# Side-chain substitutions in a minibinder against an HPt domain protein

The target was an HPt domain-containing protein from Pseudomonadota, and the starting design was an 86-residue minibinder.

Target sequence: MQEIFLEIAETIEQLCELTKRWTAHEDIPKSQQHECRTLGRELHKIGGESLMREAFYVARGRNPAASVIQCYWDNIGDWRW

Starting design: SFERLKRLIRKAGEGGGYSSVLLVVQYVESKFKRIMSSNLSKEERRIRLNRDIESLEDPASLVEDNEEVSKEIRKIIEELEKLAAQ

Here is the predicted structure of the unmutated complex.
Amino acid sequence: MQEIFLEIAETIEQLCELTKRWTAHEDIPKSQQHECRTLGRELHKIGGESLMREAFYVARGRNPAASVIQCYWDNIGDWRW
Amino acid sequence: SFERLKRLIRKAGEGGGYSSVLLVVQYVESKFKRIMSSNLSKEERRIRLNRDIESLEDPASLVEDNEEVSKEIRKIIEELEKLAAQ
Repeated sequence: MQEIFLEIAETIEQLCELTKRWTAHEDIPKSQQHECRTLGRELHKIGGESLMREAFYVARGRNPAASVIQCYWDNIGDWRW
Repeated sequence: SFERLKRLIRKAGEGGGYSSVLLVVQYVESKFKRIMSSNLSKEERRIRLNRDIESLEDPASLVEDNEEVSKEIRKIIEELEKLAAQ
């Protein structure tokens, strides 16, 4: 129980750290796009589409430019549909 | 229209940047086409149109310094709001 909550918190923090400097005026490097998608797959494994939505709103709340996450997570469980 | 918005974003991004805004717009356009071509109940359609609106809100605020782009995003948001209310 406690171990899974720590894994969730760590993965969400990794997502927020990844996206914290993203801006609408600069292109996002391909390596960061790939890392973003890897985190999406991890979140999906841990807690399905519901966890992906939670993490998306956390990251978006910290940086509105993180809204592009929804594009990099396209087709991971149809989570945004 | 999504075509006019994409044209404006591409023009704004000729020196680099704005690729993430373009991606979100393309994503919303794809979702919009899927919504309008799907056999959805009124409630299912409303929910998904509202998600498209939500998806455009951050891009609209992020590009407020570009009046042409932000104005066109807000026009599309208004159109989606009208469709969601039907």

The binder's Gly17–Tyr18 loop lay against target Ala24, His25 and Asp27. Its second helix ran across target Val68, Cys71 and Tyr72 toward the terminal Trp81, while its third helix faced target Tyr57, Arg60, Pro64, Gln70 and Arg80. All structures and binding changes described here were computed, not measured. Each mutant was compared with the template, the best design up to that point.

## R51I and S55T

With R51I and S55T in the binder's third helix, predicted affinity increased. Ile51 packed against target Arg80, replacing the arginine's hydrogen bond to the target Trp81 backbone. Thr55 kept serine's bond to target Gln70 and added packing there, but lost the bond to Arg80. Removing a positive charge near that arginine may have helped, although neither substitution was tested alone. Both entered the template.

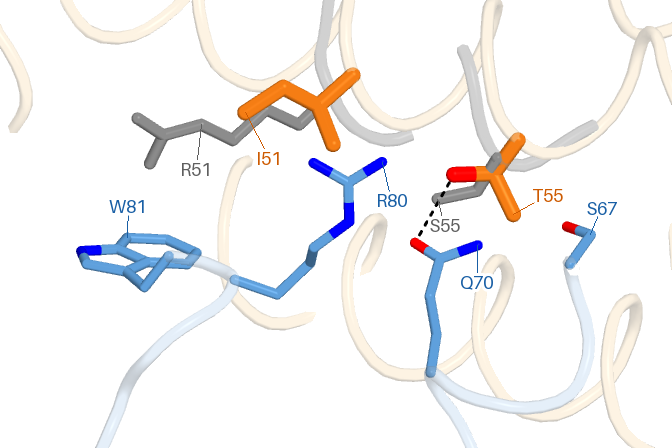
S55T and R51I near target Ser67, Gln70, Arg80 and Trp81, with old side chains gray, new ones orange and target residues blue. In every panel, a dashed line is a polar contact in that particular model; the discussion ignores those that don't recur across predictions.

## Y18L

The loop mutant Y18L ranked worse than the template. Leucine preserved the backbone hydrogen bond to target Ala24 but packed on that residue instead of His25, suggesting that an aromatic ring suited the histidine better.

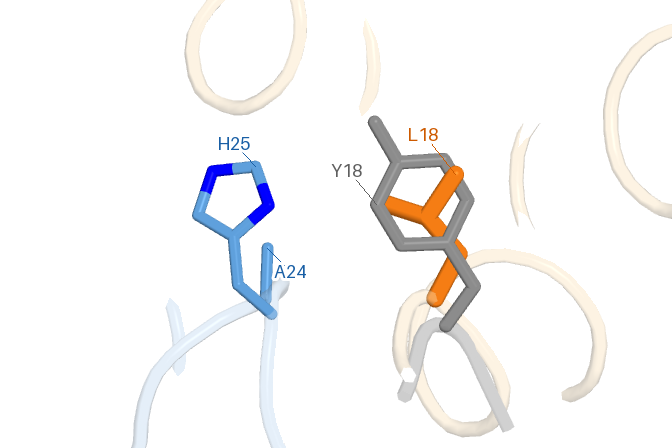
Y18L beside target Ala24 and His25.

## R48K and T55E

R48K with T55E scored far below the template. Lys48 still packed on target Trp81 and bonded to its backbone, and Glu55 formed salt bridges with target Arg60 and Arg80. These attractive pairings came with losses, including binder Ile51's packing on Arg80, but the contacts did not account for so large a drop.

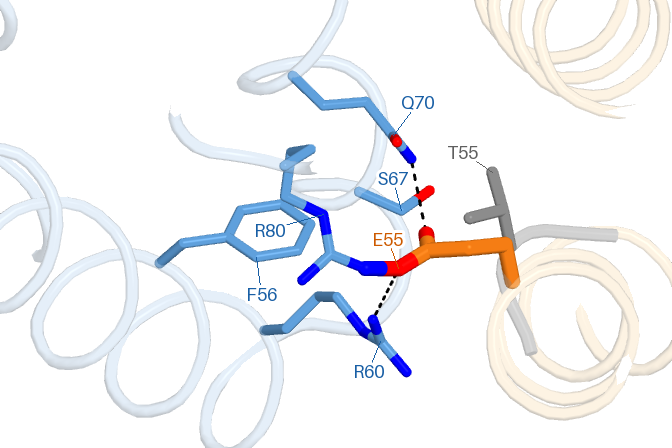
T55E among target Arg60, Ser67, Gln70 and Arg80.

## G17R and I51M

Predicted affinity decreased sharply with G17R and I51M. Met51 packed on target Arg80 as isoleucine had. Arg17 rested against target His25, but both it and binder Ser19 lacked the earlier backbone bonds to target Asp27. The loop may have needed glycine's conformational freedom.

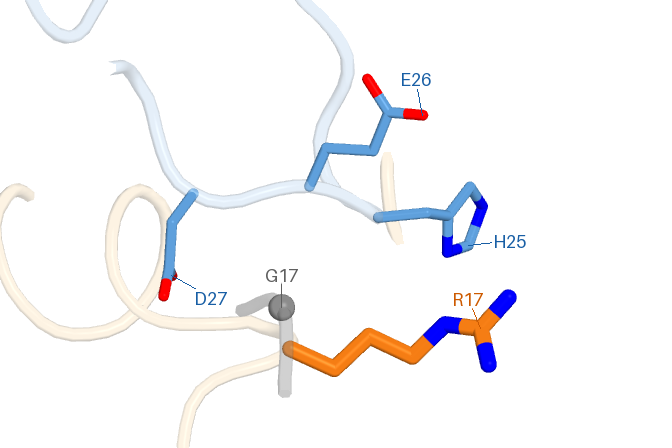
G17R near target His25, Glu26 and Asp27.

## R34L and L62K

The mutant carrying R34L and L62K ranked far worse. It could not be placed reliably on the target, so its contacts were unknown. The substitutions removed the arginine that had paired with target Asp78 and put a charge where leucine had met a nonpolar patch.

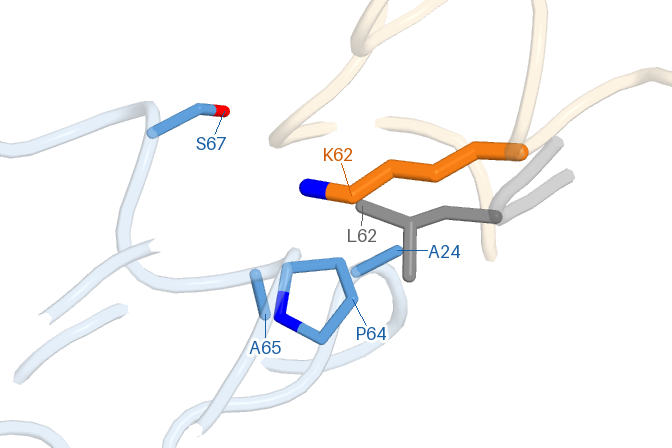
L62K with target Ala24, Pro64, Ala65 and Ser67.

## R34E and L62D

Acidic residues at the same positions, R34E and L62D, scored far below the template. Glu34 made no lasting contact, giving up target Asp78 and Trp81. Asp62 touched target Ala24 but left Pro64 and Ala65. Charge repulsion and lost hydrophobic packing could each have contributed.

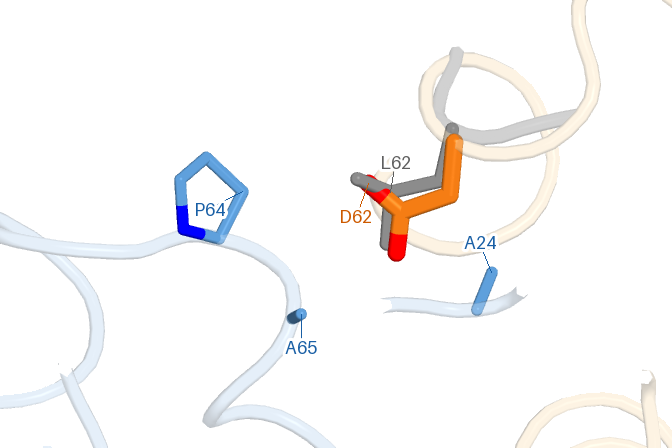
L62D near target Ala24, Pro64 and Ala65.

## Y18W

Y18W decreased predicted affinity. Tryptophan retained the packing on target His25, but its backbone bonded to target Asp27 instead of Ala24. The larger ring apparently shifted the loop.

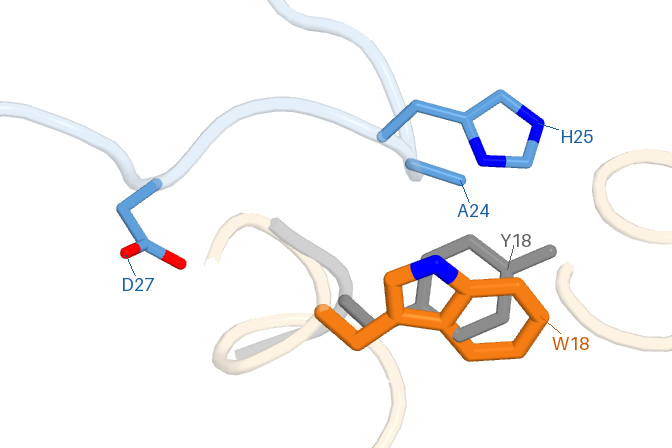
Y18W with target Ala24, His25 and Asp27.

## Y18I and Y27T

Together, Y18I and Y27T ranked far worse, and no dependable bound arrangement emerged. Binder Tyr18 had lain on target His25, and Tyr27, in the second helix, on target Gln70, Cys71 and Arg80. Smaller, β-branched side chains probably could not cover those surfaces.

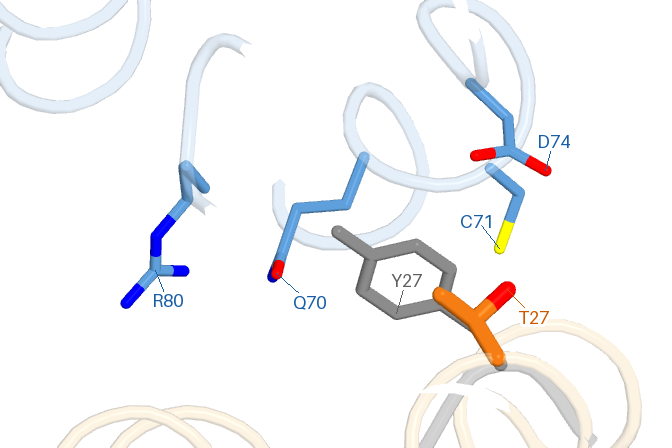
Y27T with target Gln70, Cys71, Asp74 and Arg80.

## P59Q

P59Q, in the third helix, scored above the template. Proline had made no persistent contact, whereas glutamine hydrogen-bonded to target Ser67. Restoring a backbone NH may also have steadied the helix. Although binder Arg34 lost its salt bridge to target Asp78, this mutant became the template.

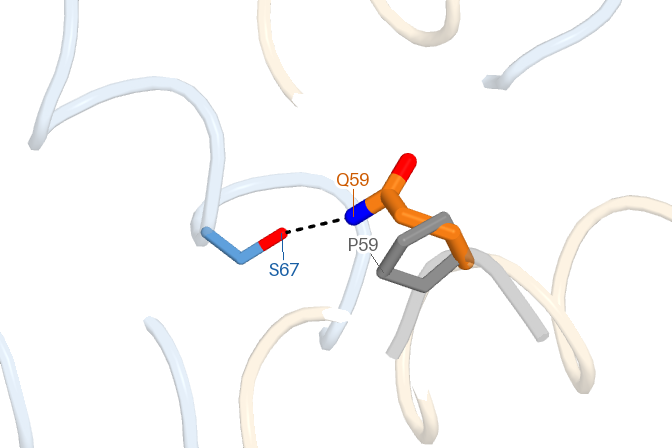
P59Q beside target Ser67.

## L23Y and Q59V

Combining L23Y with Q59V lowered predicted affinity. Tyr23 packed on target Cys71 and Tyr72 just as leucine had, gaining no new partner. Valine could not hydrogen-bond through its side chain and lost touch with target Ser67, one possible source of the decline.

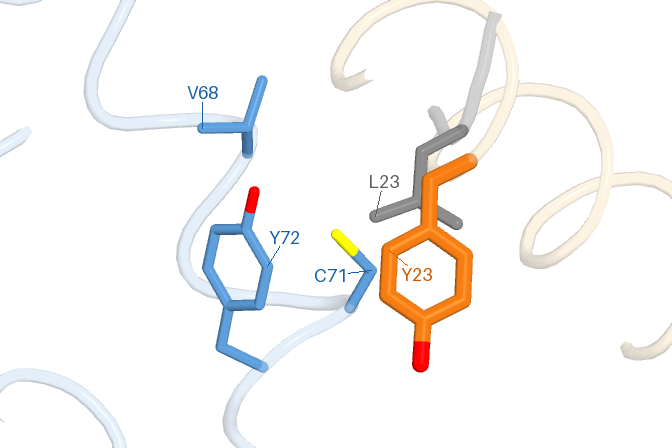
L23Y near target Val68, Cys71 and Tyr72.

## G17R and Y27E

G17R paired with Y27E ranked far worse. Arg17 again exchanged the backbone bond to target Asp27 for packing on His25. Glu27 kept only target Cys71 of tyrosine's packing partners and brought a negative charge close to target Asp74, a likely repulsion.

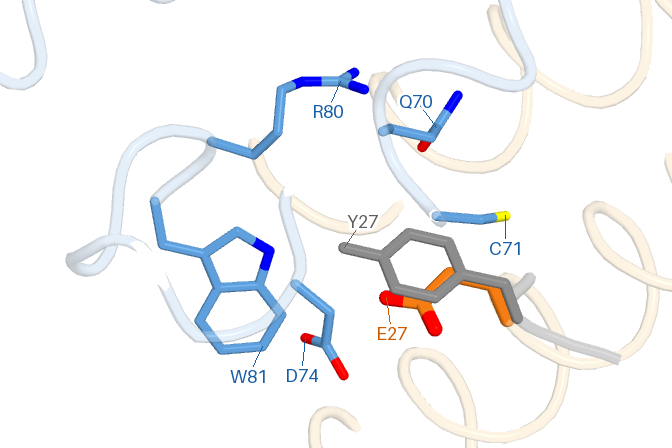
Y27E among target Gln70, Cys71, Asp74 and Arg80.

## Q59E and L62F

A large decrease in predicted affinity followed Q59E and L62F. Glu59 merely grazed target Ser67. Phe62 added target Ala24 to leucine's partners, Pro64 and Ala65, while binder Tyr18 and Val21 lost their backbone bond and packing, respectively, with Ala24. The ring may have crowded them.

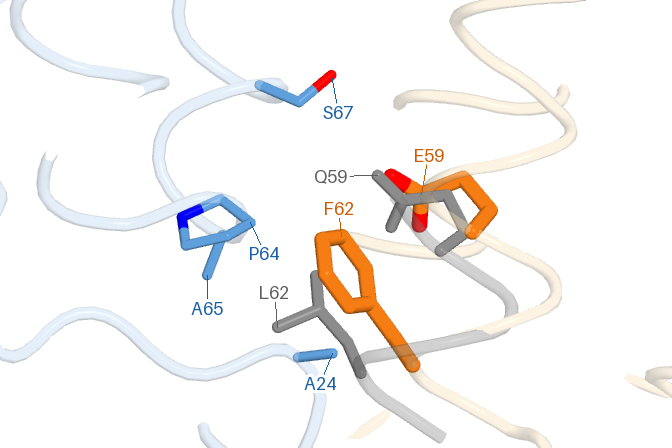
L62F and Q59E near target Ala24, Pro64, Ala65 and Ser67.

## L23F and V24I

The second-helix mutant with L23F and V24I scored about level with the template. Phe23 kept target Cys71 but lost Tyr72, while Ile24 extended valine's contact with target Val68 to Ser67 and Cys71. The gains and losses may have offset each other, and the template was kept.

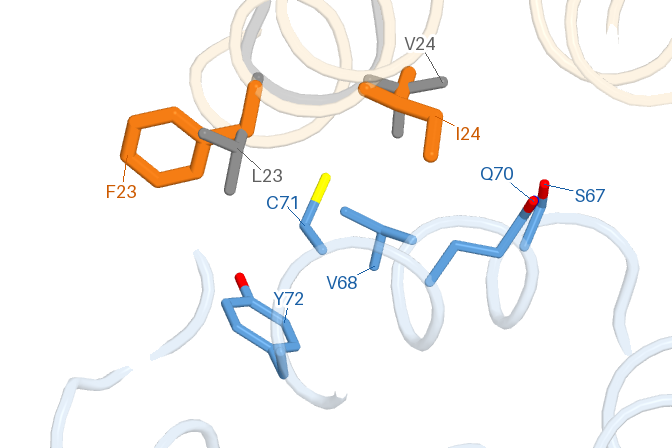
V24I and L23F along target Ser67, Val68, Cys71 and Tyr72.

## Y18F

Y18F left predicted affinity essentially unchanged. Phenylalanine preserved both the packing on target His25 and the backbone bond to Ala24, which neither leucine nor tryptophan had managed. The hydroxyl therefore seemed dispensable, though the template retained tyrosine.

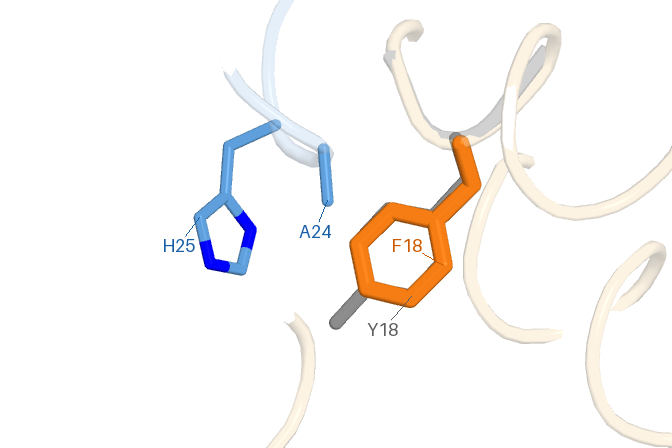
Y18F beside target Ala24 and His25.

## S20D and K31Y

S20D and K31Y, both in the second helix, ranked better than the template. Ser20 had simply packed on target Val68. Aspartate also packed on target Ile28 and hydrogen-bonded to its backbone and to Tyr72, perhaps compensating for the nearby negative charge of target Asp27. Tyr31 kept lysine's packing on target Trp81 and added a bond to the Arg80 backbone. Their separate contributions were unresolved, and both were carried forward.

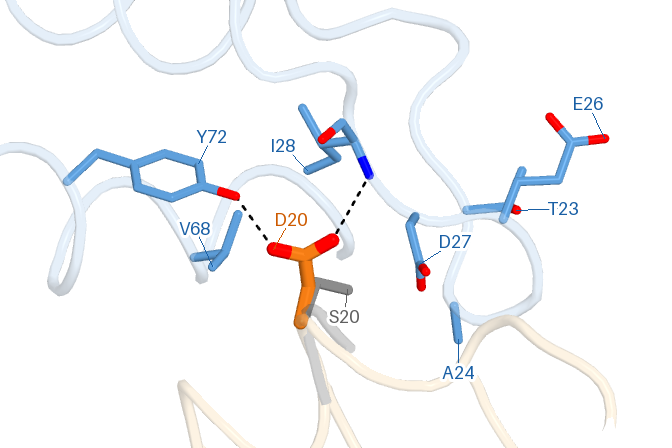
S20D among target Asp27, Ile28, Val68 and Tyr72.

## V63F

V63F, in the third helix, scored far below the template. Valine had scarcely reached target Ala24, whereas phenylalanine packed on both Ala24 and His25. Binder Tyr18 lost its backbone bond to Ala24 and Val21 its packing there, suggesting that the ring competed for an occupied surface.

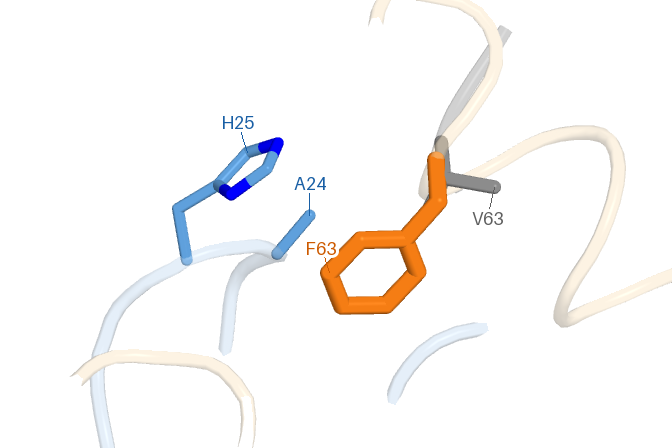
V63F beside target Ala24 and His25.

## Q59T and L62M

With Q59T and L62M, the design ranked about the same. Thr59 lost the hydrogen bond to target Ser67, but binder Asp58 formed one instead. Flexible, nonpolar Met62 left target Pro64 and packed on Ala24, Ala65 and Val68. Neither substitution was adopted.

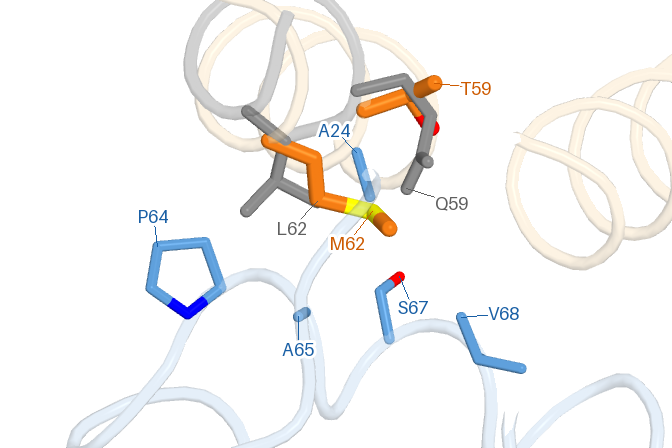
L62M and Q59T near target Ala24, Pro64, Ala65, Ser67 and Val68.

## L62F

On its own, L62F greatly decreased predicted affinity. The ring again reached target Ala24 as well as Pro64 and Ala65, but binder Asp58 lost packing on target Arg60 and Pro64, and Gln59 lost its bond to target Ser67. Since methionine had been tolerated, rigid bulk was the likely problem.

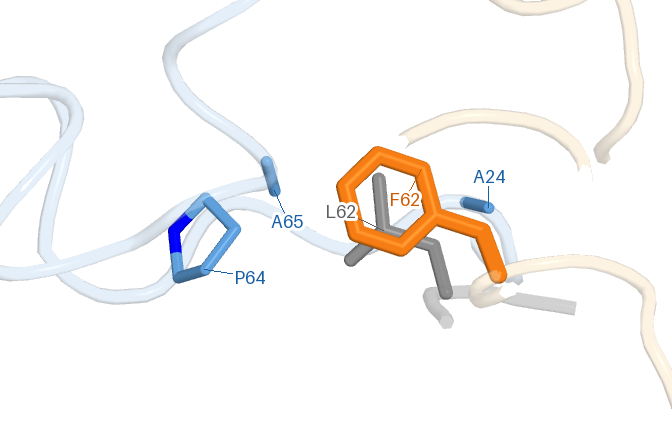
L62F against target Ala24, Pro64 and Ala65.

## Y18I and I35W

The mutant bearing Y18I and I35W ranked far worse. Ile18 only brushed target Ala24, losing the backbone bond and the packing on His25. Despite its size, Trp35 failed to maintain isoleucine's contact with target Trp81. Both ends of the interface thus lost contacts.

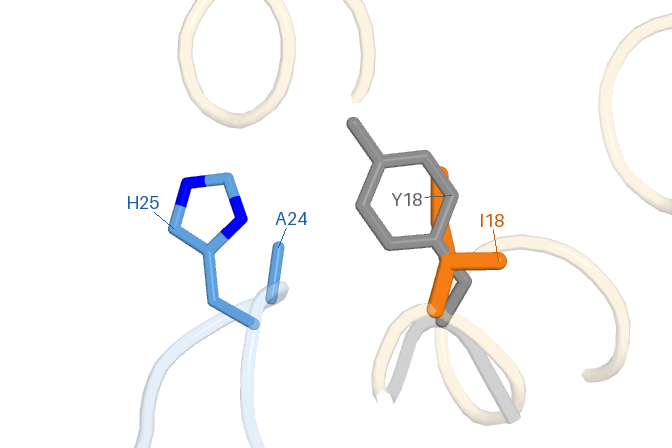
Y18I near target Ala24 and His25.

## The final design and the target's preferences

The best design carried S20D, K31Y, R51I, S55T and P59Q. It scored far above the start, and its interface was predicted with confidence.

Final design: SFERLKRLIRKAGEGGGYSDVLLVVQYVESYFKRIMSSNLSKEERRIRLNIDIETLEDQASLVEDNEEVSKEIRKIIEELEKLAAQ

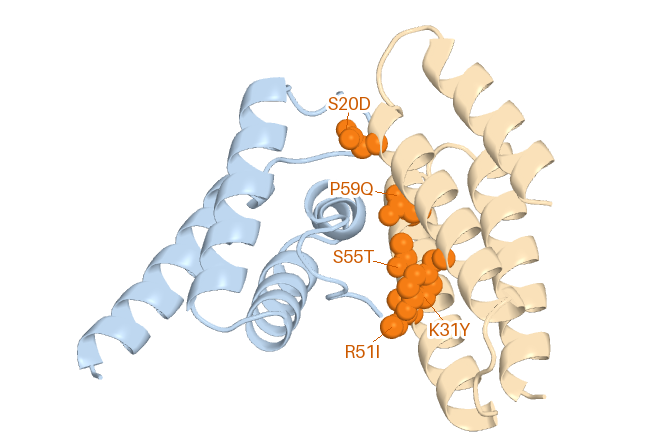
The final complex, with the target pale blue, the binder pale orange and side chains that differ from the start as orange spheres.

Around target Ala24 to Ile28, the predictions favored a binder loop with Gly17 and tyrosine or phenylalanine at 18, followed by a hydrogen-bonding Asp20. In the center, they favored nonpolar residues at binder positions 23 and 24 against target Cys71 and Val68, with Tyr27 covering Gln70 and Cys71. Target Arg80 and Trp81 were best served by the packing of binder Tyr31, Ile35 and Ile51, with Arg34 pairing with target Asp78.

Along the third helix, the favored arrangement placed Thr55 at target Gln70, a neutral polar residue at 59, and leucine or methionine at 62. Binder Glu54 and Asp58, never varied, complemented the target's arginines. Much of this evidence came from paired substitutions, including the poor outcomes with charge at 62 or acids at 27, 34 and 55. The clearest predicted liabilities were leucine or tryptophan at 18 and phenylalanine at 62 or 63, where new contacts came at the expense of existing ones.